# Designing a minibinder against the nucleotide binding protein PINc

An arginine, long and positively charged, stands at the edge of a hydrophobic patch on PINc, a nucleotide binding protein from Cyanobacteriota. This mostly helical surface is the site for a 67-residue minibinder.

Target sequence: MRVVIDVNVWVSGLLWGGLPGQILSLARNKRITSYISAELLLELKTTLQRDKFRQRLQERNYSVDSLLAIVQAISEIVQISEIAIPALRDPADAKIMATAITAHAECLITGDQDLLILQEFQGFSILTPTQMLDNYFPS

Starting binder: QKKKKKRKLKKVVKHFKVYLKLFGDSEESVSDAFEYFKKQLDGDEELIEVLAKVRKAAIKEIKKKQQ

The predicted pose of the binder on its target:
């Protein structure tokens, strides 16, 4: 199952675990194939560098470089082009959509309401971590 | 240059430790990760030995939890 994981879902899973952490474990176990672009990896880096995460990184003894190396180790890298997506309420979301399009993803996993309202786009579903796990990996 | 290469290789050991904190829940996953990160050490026997000690400790903890 080919997926793209939103930056905030990565951050949640890496720092706090929970349902986002279960999705990262599926990628580690090759139950899903996580695709990430250099643009998303850079956004993940800058997000992890924000002051609000500094205490949690210190508590876990995590460096940002180590977390990025691990994300790359469990993901496939794709190269994207800039695309215009008129349906997007926030044009900053164009790069995650382009990543999902380029990867031929089946699912984009996000908590972003501006993406979730689309429900699907060009053959991929847009789901929360809960929805993705309930639909494809039920207990 | 030698110091810079050694610093880069020491980061590989750190990355492996963080990987195991996140995903080191079975002997297979620890051993697979060990082989992945060992390749990045470019045959540095000192750091490979450090990596092997980290692997051994992680496997011991896994076996302890399974009892």
């Amino acid at each position: 199952m080919r997926v793209v994981i939103d930056v905030n879902v990565w951050v949640s899973g890496l720092l706090w675990g929970g349902l986002p952490g279960q999705i990262l474990s599926l990628a580690r176990n090759k139950r899903i194939t996580s695709y990430i672009s250099a643009e998303l990896l850079l956004e993940l880096k800058t997000t992890l560098q924000r002051d609000k995460f500094r205490q949690r990184l210190q508590e876990r003894n995590y460096s940002v470089d180590s977390l990025l190396a691990i994300v790359q180790a469990i993901s496939e890298i794709v190269q994207i082009s800039e695309i215009a997506i008129p349906a997007l309420r926030d044009p900053a979301d164009a790069k995650i959509m382009a990543t999902a399009i380029t990867a031929h993803a089946e699912c984009l996993i996000t908590g972003d309401q501006d993406l979730l309202i689309l429900q699907e786009f060009q053959g991929f579903s847009i789901l929360t971590p809960t929805q993705m796990l309930d639909n494809y990996f039920p207990s | 240059q030698k110091k810079k290469k050694k610093r880069k290789l020491k980061k590989v050991v750190k990355h492996f430790k963080v990987y195991l904190k996140l995903f080191g829940d079975s002997e297979e996953s620890v051993s697979d990760a060990f082989e992945y990160f060992k390749k990045q050490l470019d045959g540095d026997e000192e750091l490979i030995e450090v990596l092997a000690k980290v692997r051994k400790a992680a496997i011991k903890e896994i076996k302890k939890k399974q009892q």

The arginine is target R28, and the patch includes target L14, L24, Y62, I70 and I74. The binder initially meets the site through H15, V18, Y19, K21, L22 and F23 in its first helix, D25 in a loop and Y36 in its second helix.

All structures and effects on binding here are computed, not measured. Substitutions always refer to the binder, and each design is compared with the parent sequence, meaning the best one so far.

## Design 1: V18I + F23W

Problem: True or false: with V18I + F23W, the binder is no longer predicted to bind as well as the parent sequence.

Solution: True, it is predicted to bind less well. In the parent, V18 rests against target Y62, S66 and I70, and F23 against target L24, R28, I70 and I74. Both replacements add bulk and may crowd the interface, but the model finds no reliable placement, and their effects cannot be separated.

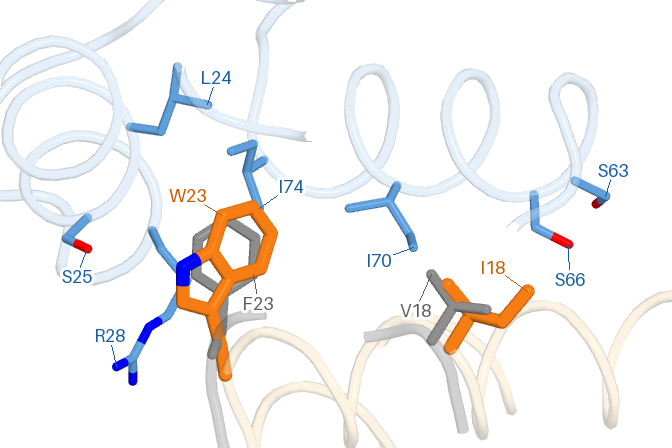
V18I + F23W near target R28, S66 and I70, with old side chains gray, new ones orange and target residues blue. In every panel, a dashed line is a polar contact in that particular model; the text goes by what most predictions agree on, which may be fewer bonds.

## Design 2: F23Q

Problem: Rank F23Q against the parent sequence: which is predicted to bind more strongly?

Solution: The parent, by far. Glutamine puts a polar amide where a ring covers target L24, I70 and I74. The variant cannot be placed with confidence, plausibly because this patch needs a hydrophobic partner.

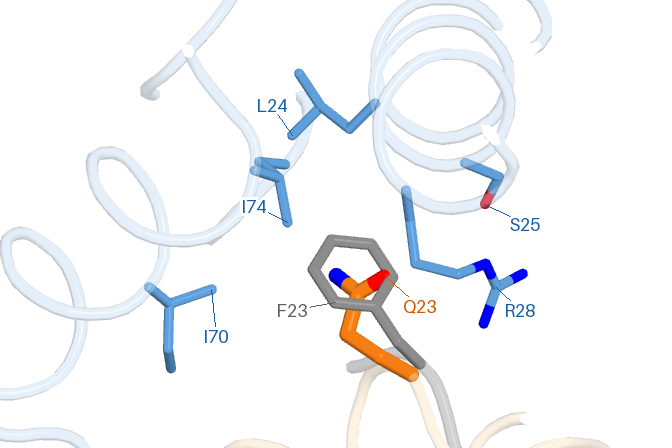
F23Q laid onto the earlier design's pose, near target L24, I70 and I74.

## Design 3: K21L + F23W

Problem: Does K21L + F23W make a better or a worse predicted binder?

Solution: Neither; it stays comparable, and the parent is retained. L21 still touches target Y62 but loses lysine's hydrogen bond to the target R60 backbone. W23 keeps phenylalanine's packing partners, though not its backbone hydrogen bond to target R28. Tryptophan can apparently fit, which casts some suspicion on V18I in design 1.

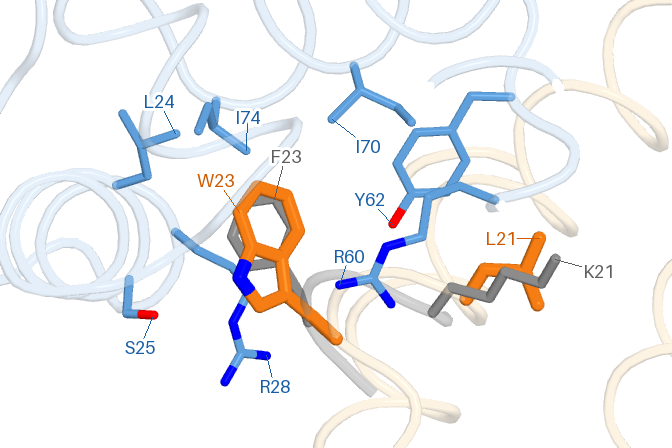
K21L + F23W with target L24, R28, R60 and Y62.

## Design 4: V18W

Problem: In what direction, if any, does V18W move predicted binding?

Solution: Sharply downward. No dependable binding arrangement emerges. The space that valine fills between target Y62, S66 and I70 is probably too tight for an indole ring.

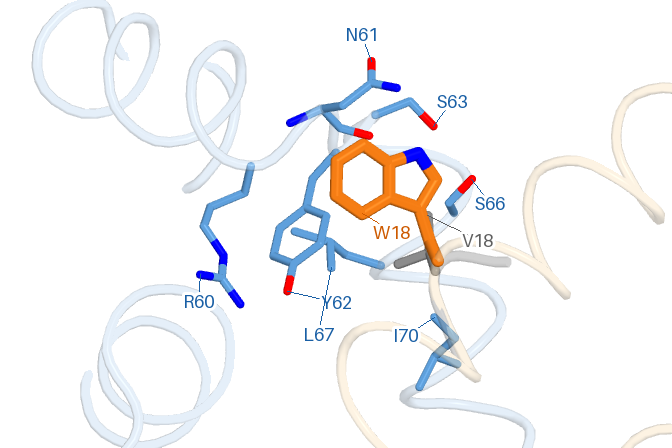
V18W laid onto the earlier design's pose, near target Y62, S66 and I70.

## Design 5: K21D

Problem: True or false: K21D leaves predicted binding weaker than that of the parent sequence.

Solution: False; it is predicted to bind far better, and K21D is carried forward. Lysine bonds to the backbone of target R60 but brings like charges together. Aspartate forms a salt bridge with R60 and a hydrogen bond to target Y62, so matching the charge likely explains the gain. Binder S29 also comes to touch target R28.

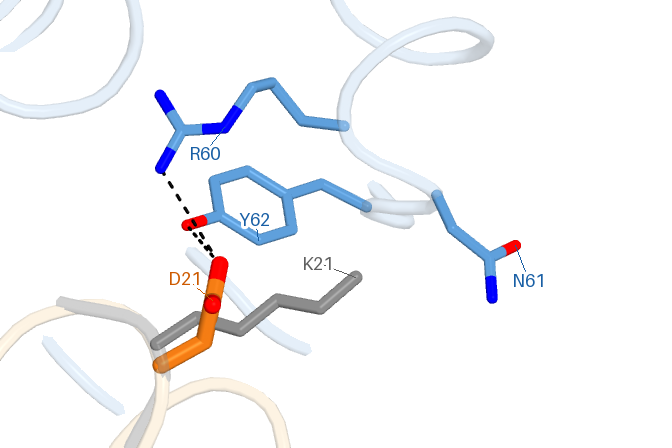
K21D with target R60, N61 and Y62.

## Design 6: F37Y

Problem: Which ranks higher in predicted binding, F37Y or the parent sequence?

Solution: The parent. In the second helix, F37 only grazes target A73, and Y37 only grazes target I70. The added hydroxyl may disturb the neighboring helix: binder H15, Y19 and F23 lose touch with target D65, I74 and I70, respectively, although F23 gains target S25.

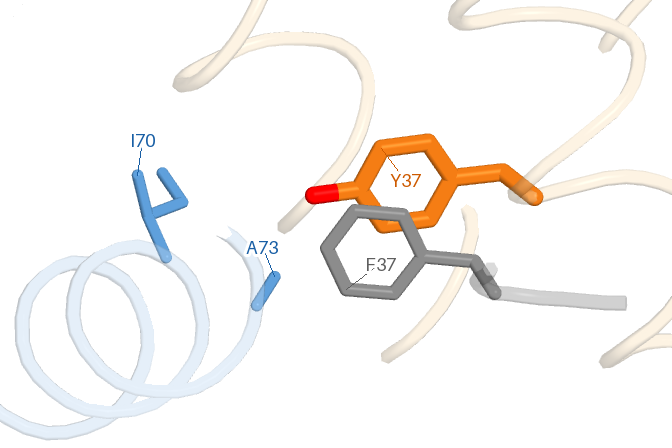
F37Y with target I70 and A73.

## Design 7: K14Q + F23M

Problem: Would you expect K14Q + F23M to give a better or a worse binder?

Solution: A better one, the model predicts, and both substitutions are kept. Flexible, hydrophobic M23 covers the same target residues as phenylalanine and adds a backbone hydrogen bond to target R28. Position 14 loses a positive charge but remains peripheral, brushing target S66. Neither substitution can be credited alone.

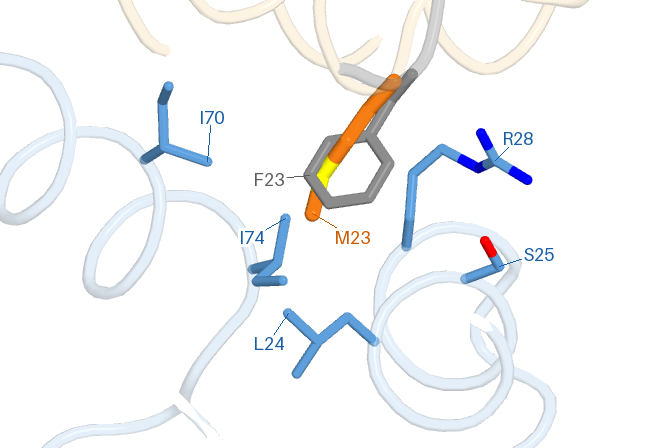
F23M with target L24, R28, I70 and I74.

## Design 8: V18N

Problem: Which way, if at all, does V18N shift predicted binding?

Solution: Steeply downward. Asparagine stays against target Y62 and hydrogen-bonds to target S66, but gives up valine's contact with target I70. In this parent, the polar bond seems a poor exchange for hydrophobic packing.

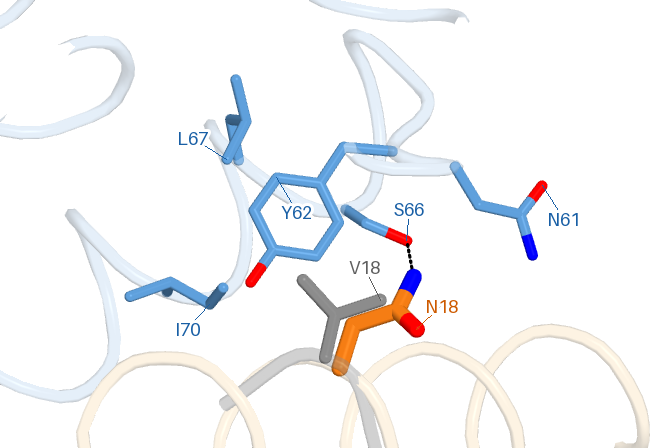
V18N with target Y62, S66 and I70.

## Design 9: S29A

Problem: True or false: with S29A, predicted binding falls below that of the parent sequence.

Solution: False; predicted binding improves, and S29A joins the parent. Both residues lie against target R28, but alanine favors helices more and may steady the second helix. R28 changes its salt-bridge partner from binder D25 to D32 and loses its hydrogen bond to the M23 backbone, while binder D21 regains packing against target Y62.

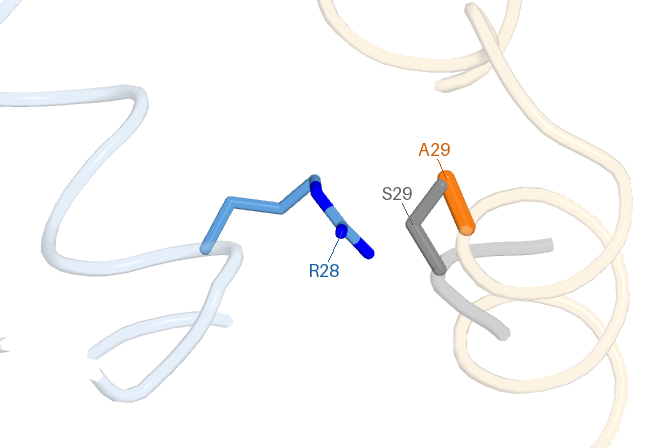
S29A beside target R28.

## Design 10: H15T

Problem: Rank H15T and the parent sequence by predicted binding strength.

Solution: The parent leads by a wide margin. Histidine spans target D65, S66 and A69. Threonine keeps a hydrogen bond to S66 and touches target I70, but loses D65 and A69. The shorter side chain probably covers too little of this target helix.

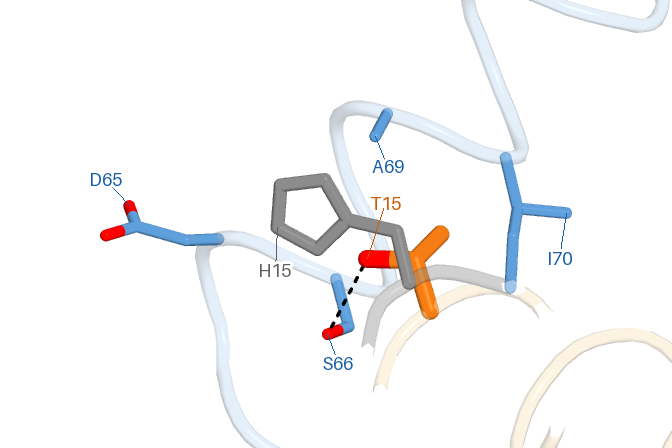
H15T with target D65, S66, A69 and I70.

## Design 11: Y36E

Problem: Is the binder predicted to be better or worse with Y36E?

Solution: Much worse. Tyrosine lies over target A73, whereas glutamate finds no lasting partner. Binder Y19 also loses target A73 and I74, and A29 loses target R28. A charged side chain seems ill suited to this nonpolar spot, and the ring may support neighboring contacts.

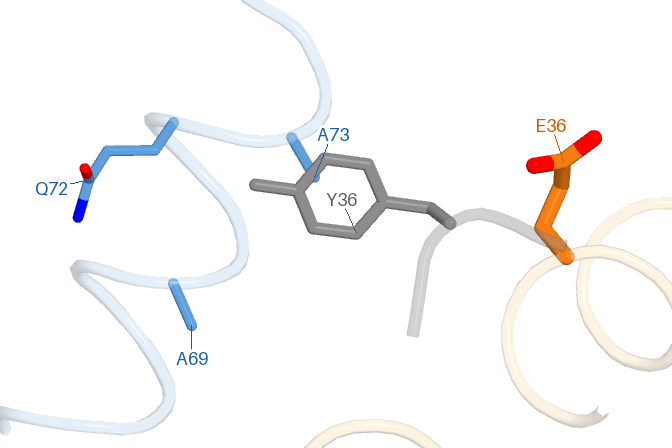
Y36E with target A69, Q72 and A73.

## Design 12: Q14S + A29E

Problem: In what direction, if any, does Q14S + A29E take predicted binding?

Solution: Far downward. S14, like glutamine, has only slight contact with target S66. E29 adds a salt bridge to target R28, but binder D32 loses its own. The acids may compete for the arginine, although the effect of Q14S is not separated out.

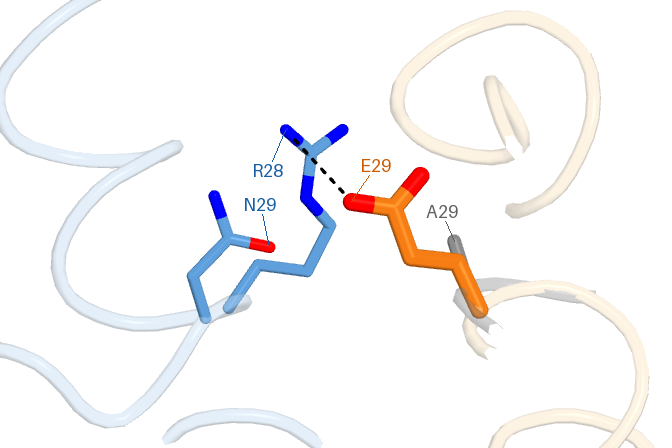
A29E with target R28 and N29.

## Design 13: V18N + M23F + A33G

Problem: True or false: V18N + M23F + A33G is predicted to bind less well than the parent sequence.

Solution: False; it is predicted to bind better, and all three are carried forward. N18 again gives up target I70, but now hydrogen-bonds to the backbone of target N61 and S63 in a loop. F23 adds target S25 to methionine's contacts, and binder Y19 gains a hydrogen bond to target R28. Position 33 has no stable target contact before or after. Since V18N alone fares badly, asparagine's value appears to depend on the accompanying substitutions.

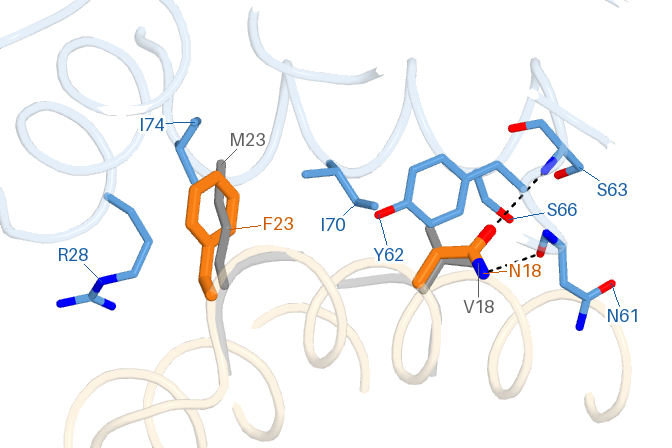
V18N + M23F with target R28, N61, S63 and I70.

## Design 14: Q14K + A29E

Problem: Between Q14K + A29E and the parent sequence, which is predicted to bind more strongly?

Solution: The parent. K14 replaces glutamine's faint contacts with hydrogen bonds to target N61. E29 touches target R28, as alanine does, without forming a salt bridge, and binder D32 loses its bridge to target K30. Both designs containing A29E disrupt a D32 pairing, which is suggestive, but neither tests it alone.

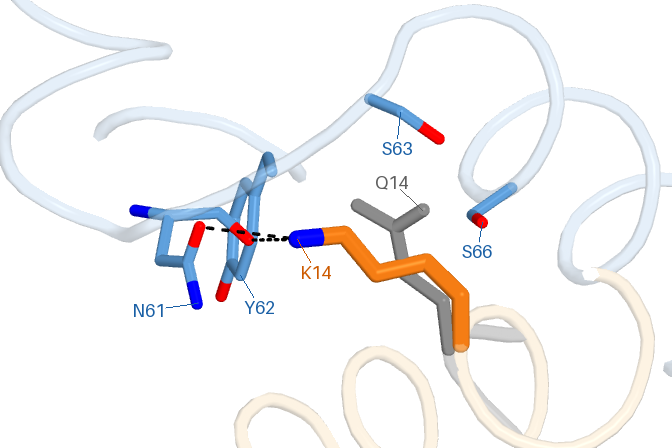
Q14K with target N61, Y62, S63 and S66.

## Design 15: L22Y

Problem: Does L22Y make for a better or a worse binder in the model?

Solution: A far worse one. Tyrosine keeps leucine's contacts with target L14, Y62 and I70, reaches target L67 and hydrogen-bonds to the L14 backbone. However, binder H15 loses its hydrogen bonds to target S66, and N18 loses its bond to target N61 while gaining one to S66. The larger ring may push the first helix out of position.

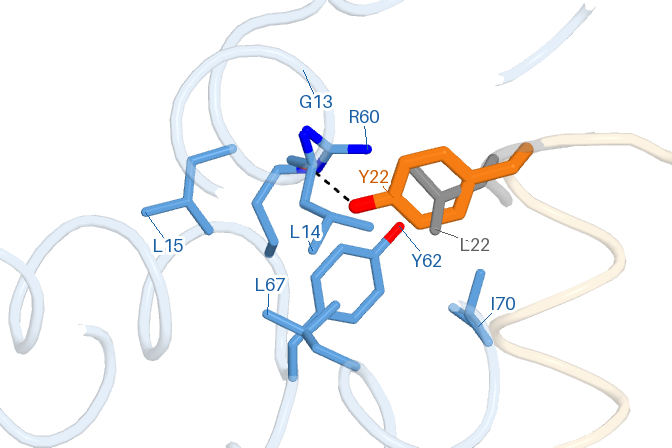
L22Y with target L14, Y62, L67 and I70.

## Design 16: Y19K

Problem: Up, down or nowhere: where does Y19K send predicted binding?

Solution: Down, by a large amount. Tyrosine lies against target I70 and R28 and hydrogen-bonds to the latter. With lysine, the binder's placement becomes uncertain. Losing the ring and putting a positive charge near arginine are both plausible causes.

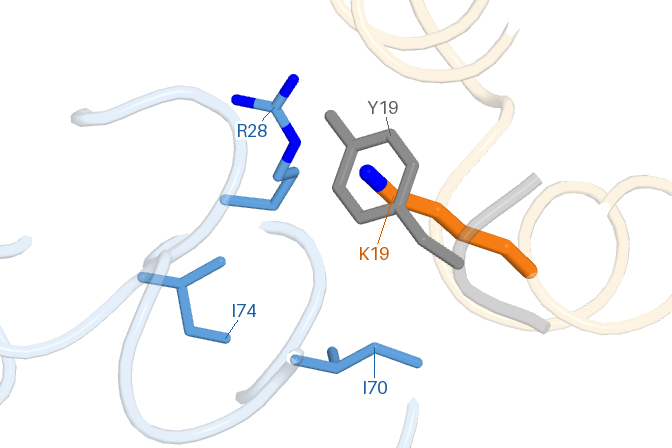
Y19K with target R28, I70 and I74.

## Design 17: F23M

Problem: True or false: with F23M, the binder no longer matches the predicted binding of the parent sequence.

Solution: True, and the predicted drop is large. Methionine keeps target R28, I70 and I74 but loses L24 and S25. Binder N18 trades its bonds to the target N61 and S63 backbone for one to S66, much as in design 8. Methionine serves alongside V18 in design 7, so the ring may be needed specifically to hold N18 against the loop.

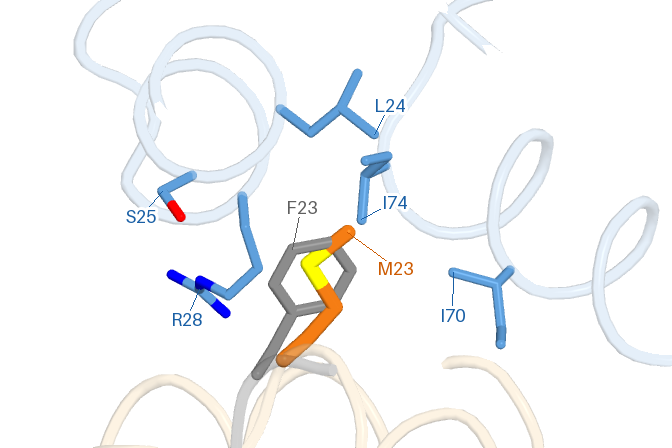
F23M with target L24, S25, R28 and I70.

## Design 18: Q14P + H15D + N18T

Problem: Rank Q14P + H15D + N18T against the parent sequence for predicted binding.

Solution: The parent is far ahead. P14 has no lasting target contact and may distort the helix. D15 keeps target S66 but loses A69 and D65, whose charge may repel it. T18 touches target Y62 and I70 without asparagine's loop hydrogen bonds. The binder shifts, bringing Y36 to target R28, K30 and I74, and no single substitution can be blamed.

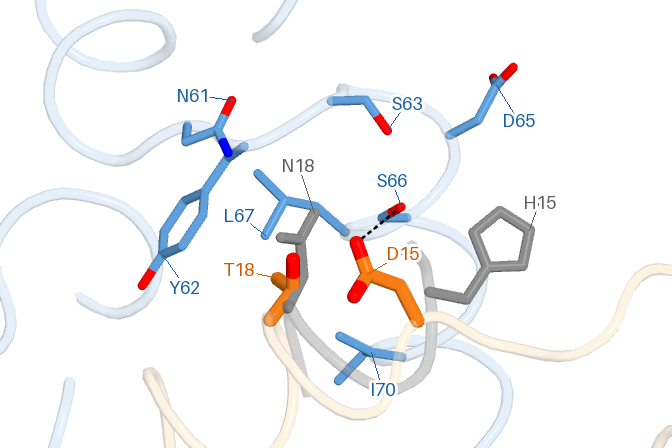
H15D + N18T with target N61, S63, D65 and S66.

## What this target wants from a binder

The best sequence is design 13, which carries K14Q + V18N + K21D + S29A + A33G relative to the start. It is predicted to bind far better than the starting binder, with a confidently modelled interface.

Final binder: QKKKKKRKLKKVVQHFKNYLDLFGDSEEAVSDGFEYFKKQLDGDEELIEVLAKVRKAAIKEIKKKQQ

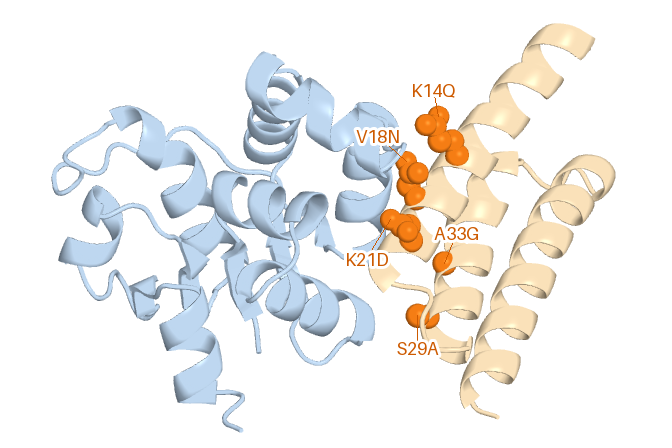
The final complex, with the target pale blue, the binder pale orange and side chains that differ from the start as orange spheres.

The predictions favor a hydrophobic center: binder L22 against target L14, Y62 and I70, F23 across target L24, I70 and I74, and Y19 between target I70 and R28. In the second helix, Y36 covers target A73, and F37 meets target A69 and I70.

Around this center, they favor matched polar groups. Aspartate at binder position 21, facing target R60, gives the clearest single gain. H15 spans target D65, S66 and A69, while a small A29 sits beside target R28 and D32 pairs with target R28 and K30. Position 18 suits a compact residue: valine for packing, or asparagine for the target loop when accompanied by F23 and G33.

The predictions discourage large rings at binder positions 18 and 22, threonine at 15, lysine at 19, glutamine at 23, glutamate at 36, tyrosine at 37 and, less certainly, glutamate at 29. A new hydrogen bond or salt bridge is unlikely to help if it displaces the contacts around it.